# Mutating a minibinder against tRNA (cytidine(34)-2'-O)-methyltransferase

The target is tRNA (cytidine(34)-2'-O)-methyltransferase.

Target sequence: MNELRIALYQPDIPGNTGTILRLAACLGLAVDIIEPAGFDLSDRNLKRAGMDYIAAVTLTRHVNWERFETWRAESGRRLVLASTKAAEPYTRFEFRADDILLFGRESAGVPDHVHDRADARILIPMAPGQRSLNIAMASAMIVGEAIRQTGAF

Starting binder sequence: MSVKFSPEYRKLLIELYNSSRKLLKLLRKAIKKIKDPKDKKEMAKFIKTFAENVKQIAEIIKKN

Computed backbone of the complex, before any changes:
């Protein structure tokens, strides 16, 4: 299993979460959900969305940011935030094999205190005429580059 | 107004393209392992959209 992890901050669009879980299953990545989600994350709802075969994905739900951050700090893993406010393009960032790649809410990103606590902040350079990327697409691009750099697959 | 890209920005887009192409190859291999027809269909749809995005990056690079 790849040691990279995807973390989703209070995800609010179930279709995007489902797509990211499928991506993680395909790529062998664990996923952290930082609750509360904007939809019900019960095992029943995940299965109803067609995610029951993604049960091989290691999914950890953290009751809030503070419990996630306590866990992350104890693990010694670096927290790398994808943010439109960041200056460093993700293709120029040096990923580590055990990074946690954090993605914010589709509608609102992350609060300032989460943004400031991240160990690193990276962005996807926007193509001309584009205003934002779908979070599942952004996750794929960043995770793909992290896997390319770290050679884990 | 169409502004020509700086050499640095153009290089950045080429990096994005190359990185995304490698993931696309990986996903096309990985989807073959999916047994559930519904999961396979949803992943195929995502891969198609991702491939279209990668193609758009290539077209932007070519045009500018």
């Amino acid at each position: 299993m790849n040691e990279l992890r995807i973390a989703l901050y209070q995800p609010d669009i179930p279709g995007n979460t489902g797509t990211i879980l499928r991506l993680a299953a395909c790529l062998g990545l664990a996923v952290d959900i930082i609750e509360p989600a904007g939809f019900d994350l019960s095992d029943r709802n995940l299965k109803r969305a067609g995610m029951d075969y993604i049960a091989a994905v290691t999914l950890t739900r953290h009751v809030n940011w503070e419990r996630f951050e306590t866990w992350r700090a104890e693990s010694g893993r670096r927290l790398v935030l994808a943010s439109t406010k960041a200056a460093e393009p993700y293709t120029r960032f040096e990923f580590r094999a055990d990074d946690i790649l954090l993605f914010g809410r589709e509608s609102a990103g992350v609060p300032d205190h989460v943004h400031d606590r991240a160990d690193a902040r990276i962005l996807i350079p926007m193509a001309p005429g584009q205003r934002s990327l779908n979070i599942a697409m952004a996750s794929a691009m960043i995770v793909g580059e992290a896997i390319r750099q770290t050679g884990a697959f | 107004m169409s502004v020509k890209f700086s050499p640095e920005y153009r290089k950045l887009l080429i990096e994005l393209y190359n990185s995304s192409r490698k993931l696309l190859k990986l996903l096309r291999k990985a989807i073959k392992k999916i047994k559930d027809p519904k999961d396979k269909k949803e992943m195929a749809k995502f891969i198609k959209t991702f491939a279209e995005n990668v193609k758009q990056i290539a077209e932007i690079i070519k045009k500018n």

All structures and changes in binding described here are computational predictions, not experimental observations.

## 1. L12A and T49A

With L12A and T49A together, predicted affinity falls sharply from that of the starting design, which remains the running best. Leu12, on the binder's first helix, lies against target Pro89, Arg92 and Pro125, while Thr49, on the second, touches target Met137. The double mutant cannot be placed reliably on the target. Trimming to alanine probably removes useful packing, but we cannot tell which mutation costs more.

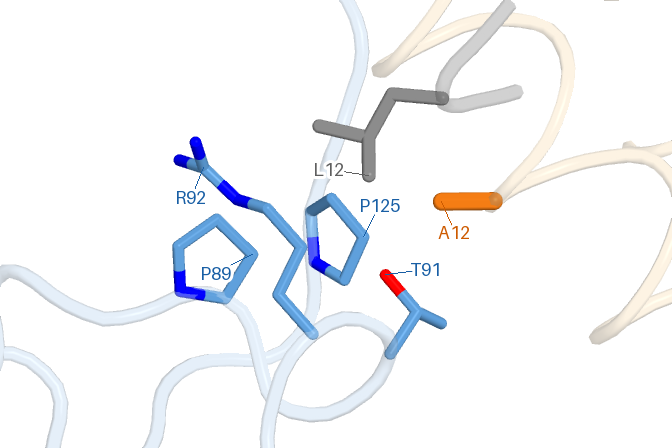
L12A beside target Pro89, Thr91, Arg92 and Pro125, with the old side chain in gray, the new one in orange and target residues in blue. Here and below, any dashes link polar atoms that lie close in one sampled model; the text goes by what most predictions agree on, which may be fewer bonds.

## 2. Y9L

Y9L brings a large fall in predicted affinity and is dropped. In the first helix, Tyr9 hydrogen-bonds to the backbone of target Met126 and rests on Pro128 in the same loop. Leucine keeps the proline contact but cannot make the bond, and farther along the helix, binder Leu26 loses target Leu27. The cost could come from the missing hydroxyl, the missing flat ring, or both.

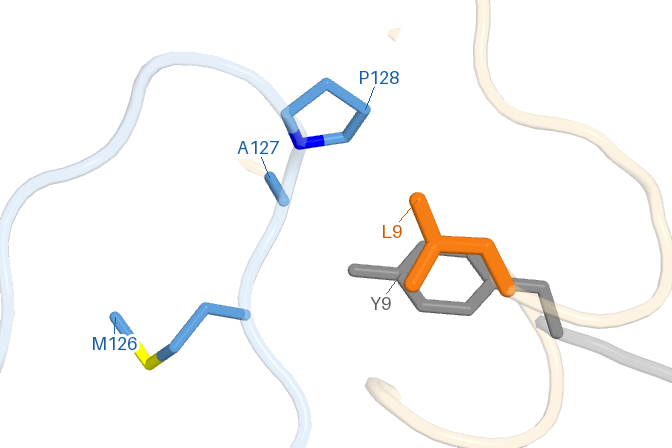
Y9L with target Met126, Ala127 and Pro128.

## 3. Q56L

For Q56L, predicted affinity falls, so the starting design stands. Gln56, in the second helix, only grazes target Gln130, and leucine finds no lasting partner. A polar side chain may suit this edge position better than a greasy one with nothing to bury against, though such sparse contacts explain little.

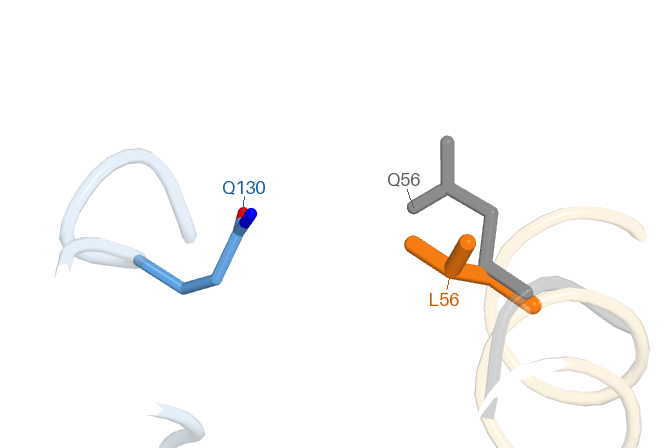
Q56L near target Gln130.

## 4. F50Y and N53G

Combining F50Y with N53G makes predicted affinity fall steeply, and neither is kept. Binder Phe50 sits on a hydrophobic stretch of target helix formed by Met137, Ala140 and Met141, while binder Asn53 brushes target Gln130 and both methionines. No dependable bound structure emerges for the variant. A hydroxyl may be hard to bury on that patch, and glycine may loosen the binder's second helix; either could be responsible.

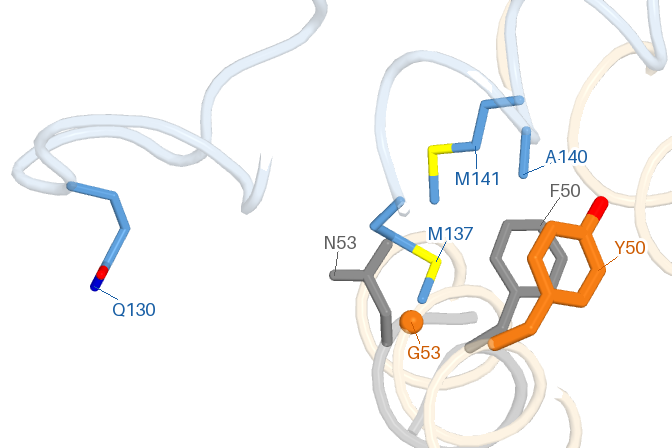
F50Y and N53G with target Gln130, Met137, Ala140 and Met141.

## 5. L16H

With L16H, predicted affinity rises sharply, and this variant becomes the running best. Leu16, in the first helix, lies against target Tyr90 and Met141. Histidine keeps those contacts, adds a hydrogen bond to Tyr90, and reaches target Ile124 and Pro125. Elsewhere, binder Ile60 picks up target Ala127.

The imidazole seems well matched to this site because it does two jobs: its flat face packs among nonpolar side chains, and its polar edge offers a bond that leucine cannot.

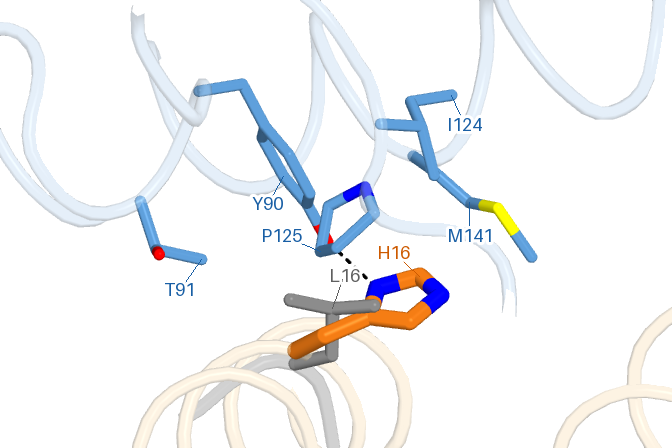
L16H among target Tyr90, Ile124, Pro125 and Met141.

## 6. L13M and I60D

Adding L13M and I60D makes predicted affinity rise, and both join His16 in the running best. In the first helix, Leu13 touches target Ala127, whereas methionine lies against target Pro125. Near the end of the second helix, Asp60 keeps the isoleucine's contact with target Ala127 but gives up Gln130. Binder Phe5 also gains target Ala127 and binder Asn53 settles on target Met137, while binder Asp39 loses target Tyr53.

The flexible methionine may fit the target loop better, or aspartate may suit a partly exposed helix end. The credit belongs to the pair.

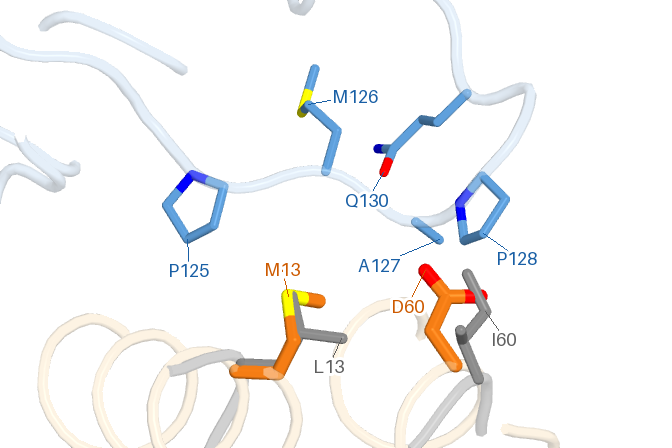
L13M and I60D around target Pro125, Met126, Ala127, Pro128 and Gln130.

## 7. E8W

E8W leaves predicted affinity about where it was and is not carried forward. Glu8, early in the first helix, forms a salt bridge with target Arg92; tryptophan merely skims that arginine and target Pro89. The bridge appears dispensable, perhaps because binder Glu15 also pairs with Arg92.

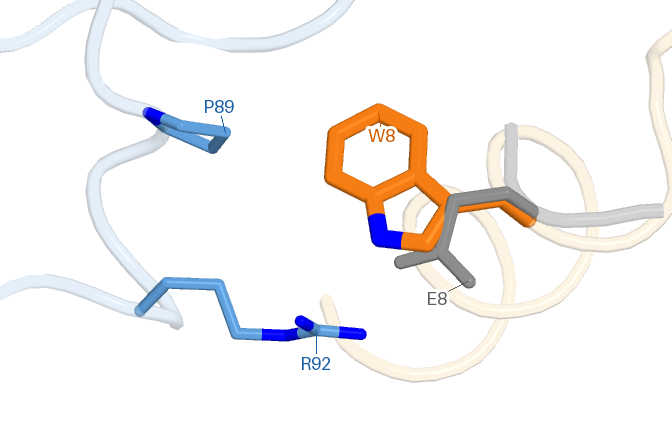
E8W beside target Pro89 and Arg92.

## 8. I34T and N53E

With I34T and N53E, predicted affinity holds level, and the running best is unchanged. Ile34, in the loop between the binder's helices, touches target Cys26, a contact that threonine loses. In the second helix, Asn53 rests on target Met137, and the longer glutamate adds target Leu133, Met141 and a hydrogen bond to Gln130. Binder Leu23 loses target Leu27, while binder Asp39 regains target Tyr53. Gains and losses may cancel, or neither mutation may matter much.

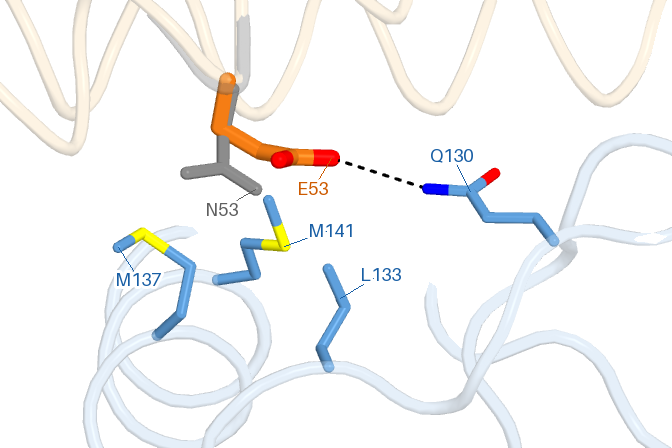
N53E with target Gln130, Leu133, Met137 and Met141.

## 9. K38N

K38N makes no appreciable difference to predicted affinity and is set aside. Lys38, in the second helix, has no stable partner, and asparagine only just reaches target Asp52. Binder Asp39 again recovers target Tyr53, which suggests that this contact alone is worth little.

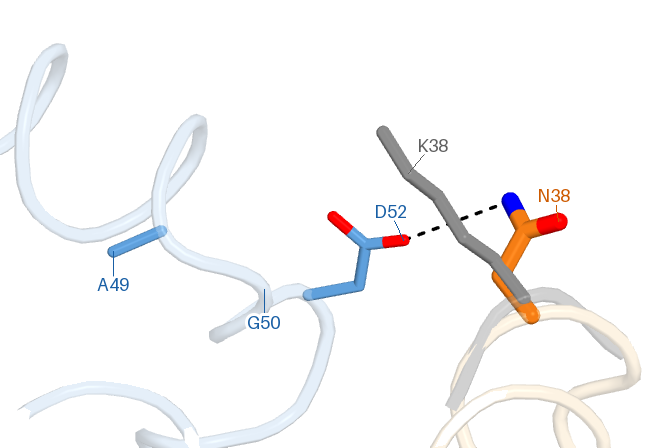
K38N near target Ala49, Gly50 and Asp52.

## 10. Y9H

After Y9H, predicted affinity is essentially the same, so tyrosine stays. Histidine preserves the hydrogen bond to the backbone of target Met126. Binder Val3 gains target Pro128, and binder Asp39 both touches target Tyr53 and bonds to its backbone, without net benefit. Unlike leucine, histidine offers a flat ring and a polar group, and either might explain why it is tolerated.

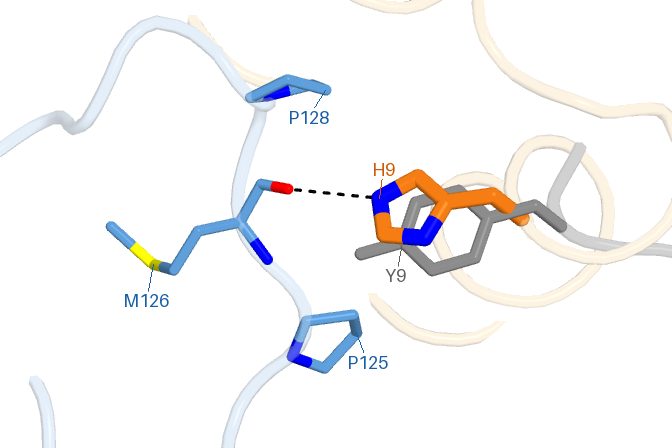
Y9H with target Pro125, Met126 and Pro128.

## 11. Y9F and K45E

Y9F paired with K45E leaves predicted affinity steady, and neither is adopted. Phenylalanine loses the bond to target Met126 but lies against target Pro125. Position 45, in the binder's second helix, makes no lasting contact as lysine or glutamate.

Across the variants at binder position 9, rings are tolerated and leucine is not, so shape may matter more than the hydrogen bond. That reading is tentative, since Y9L was made in the starting design and K45E could mask a cost here.

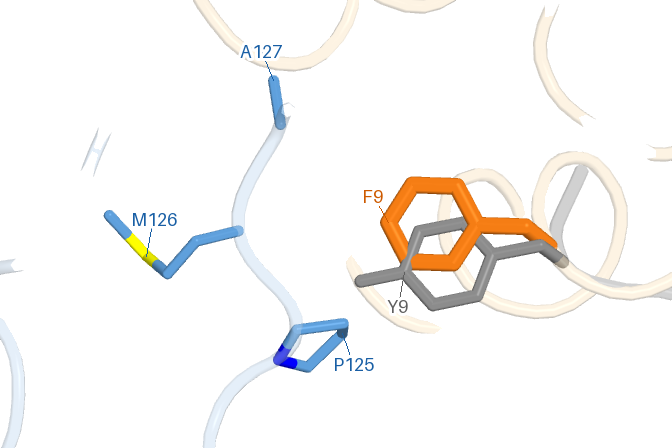
Y9F beside target Pro125, Met126 and Ala127.

## 12. D60S

With D60S, predicted affinity hardly moves, and the running best keeps aspartate. Asp60 rests on target Ala127, which the shorter serine scarcely reaches. Neither the negative charge nor that packing seems essential at this end of the second helix.

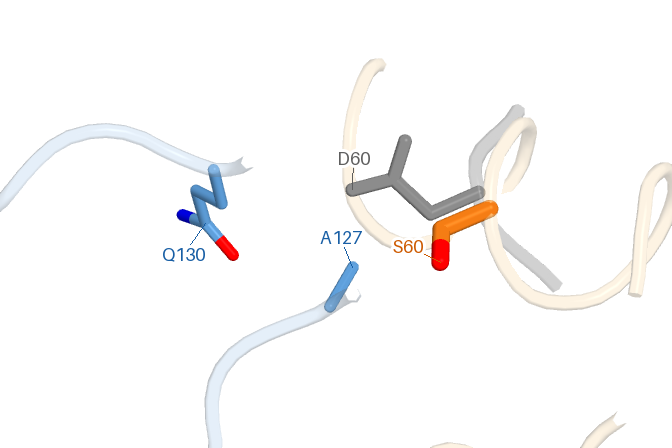
D60S near target Ala127 and Gln130.

## 13. K11R

K11R has no clear effect on predicted affinity and is left out. From the first helix, lysine and arginine alike make only glancing contact with target Arg92. The swap preserves a positive charge at the rim of the interface, and a new contact between binder Val3 and target Pro128 brings no evident gain.

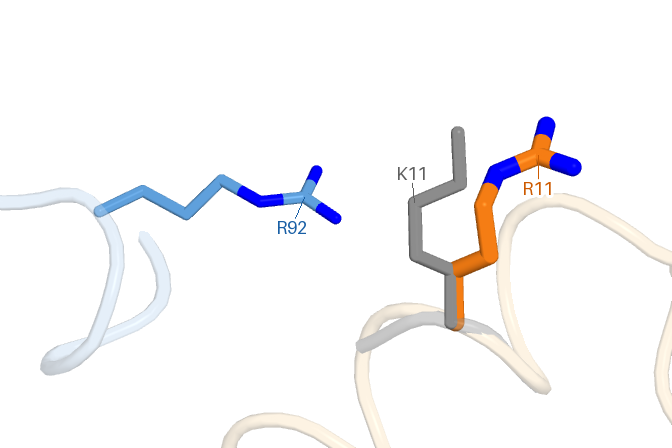
K11R beside target Arg92.

## 14. D36L

For D36L, predicted affinity stays flat, so the running best stands. Asp36, in the binder's connecting loop, has no steady hold on the target, and leucine only brushes target Asp52. A hydrophobic side chain presumably has little to gain beside a carboxylate.

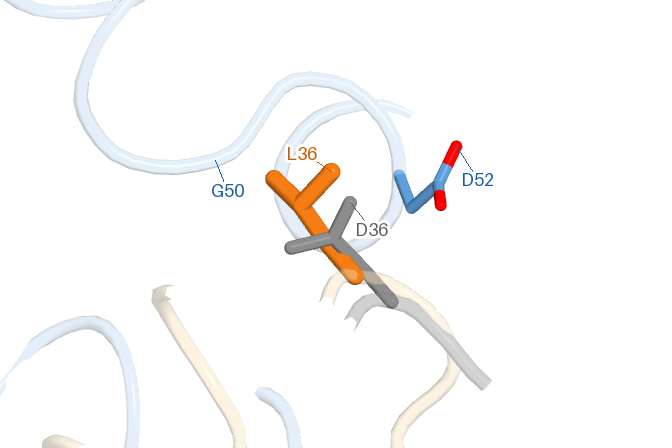
D36L near target Gly50 and Asp52.

## 15. L23H

L23H leaves predicted affinity much the same and is not retained. Binder Leu23, in the first helix, contacts target Leu27, Ala140 and Gly144. Histidine keeps all of these and adds a hydrogen bond to the backbone of Ala140. That bond may only repay the cost of taking a polar ring out of water. Unlike the same substitution at binder position 16, this one reaches no new packing partners.

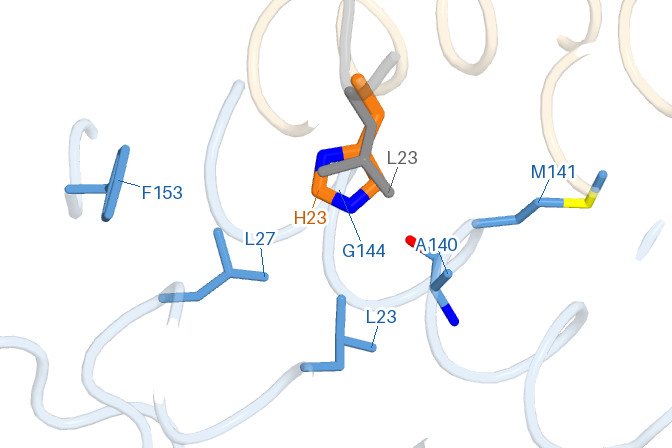
L23H among target Leu27, Ala140, Met141 and Gly144.

## 16. L23T

With L23T, predicted affinity rises, giving a new running best. Threonine keeps only target Gly144, letting go of Leu27 and Ala140. Its neighbours along the helix gain, however: binder Ser19 now meets target Tyr90, and binder Leu26 meets target Ile147. Binder Asp39 also returns to target Tyr53.

Glycine leaves a flat spot on the target helix that permits close approach. A smaller side chain opposite it may let the binder's first helix seat better, which would also explain why the bulkier histidine offers no advantage over leucine.

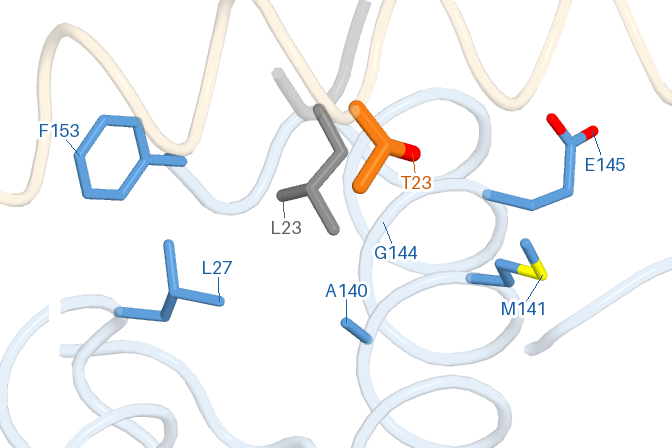
L23T with target Leu27, Ala140, Gly144 and Glu145.

## 17. L12Y and K33V

Together, L12Y and K33V produce no real change in predicted affinity, and neither is kept. Tyrosine covers the same target residues as Leu12, namely Pro89, Arg92 and Pro125. At the end of the first helix, Lys33 touches target Phe153, whereas valine touches target Cys26. Binder Glu15 trades its hydrogen bond with target Thr91 for packing against Arg92, and binder Lys11 comes close to that arginine's like charge. Position 12 seems to have room for a larger side chain, though opposing effects could be hidden in the pair.

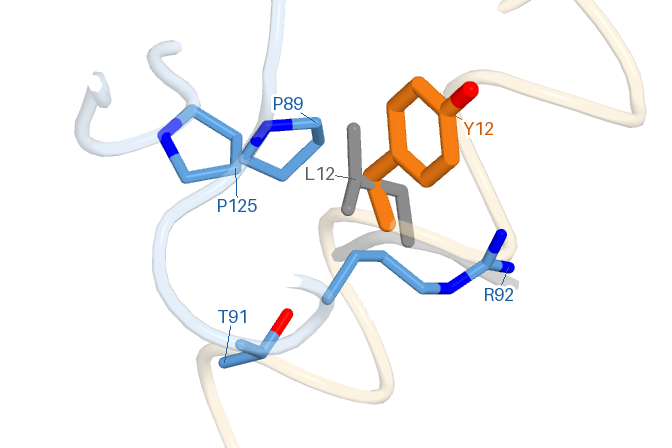
L12Y beside target Pro89, Thr91, Arg92 and Pro125.

## The resulting design

The best design overall is variant 16, which carries L13M, L16H, L23T and I60D. Its predicted affinity is far above that of the starting design, and its interface is modelled with confidence.

Final binder sequence: MSVKFSPEYRKLMIEHYNSSRKTLKLLRKAIKKIKDPKDKKEMAKFIKTFAENVKQIAEDIKKN

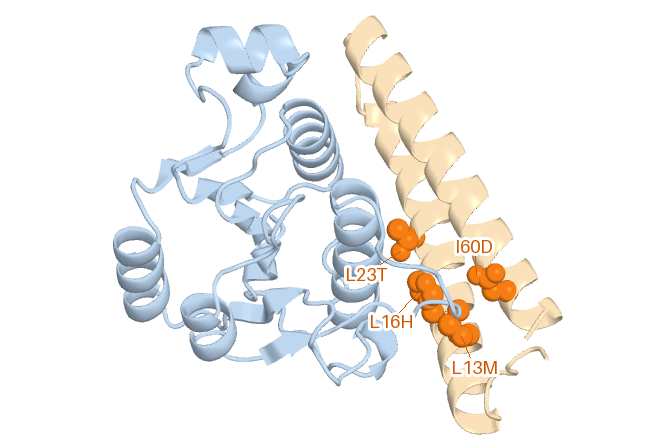
The whole final complex, with the target in pale blue, the binder in pale orange and the side chains that differ from the start as orange spheres.

## What this target wants from a binder

Along the binder's first helix, the predictions most clearly favor histidine at position 16, where it both packs and hydrogen-bonds to target Tyr90, and a small residue such as threonine at 23, opposite target Gly144. Near the target loop from Pro125 to Pro128, they favor an aromatic ring at 9 and probably a substantial hydrophobic side chain at 12. Binder Met13 and Asp60 are favored as a pair, with serine doing about as well at 60. The model also keeps binder Glu15 paired with target Arg92 and binder Ser19 bonded to target Glu145, though neither position was mutated.

On the second helix, binder Phe46, Thr49 and Phe50 cover the nonpolar target surface around Met137, Ala140 and Met141. The predictions favor leaving this face intact, although the evidence for positions 49 and 50 comes only from double mutants and 46 is untested.

They argue against leucine at 9 or 56, alanines at both 12 and 49, and tyrosine at 50 combined with glycine at 53. The mutations tried at peripheral positions 8, 11, 36 and 38 leave predicted affinity unchanged, and an extra hydrogen bond does not by itself ensure a rise. The clearest predicted gains come with better packing along the first helix.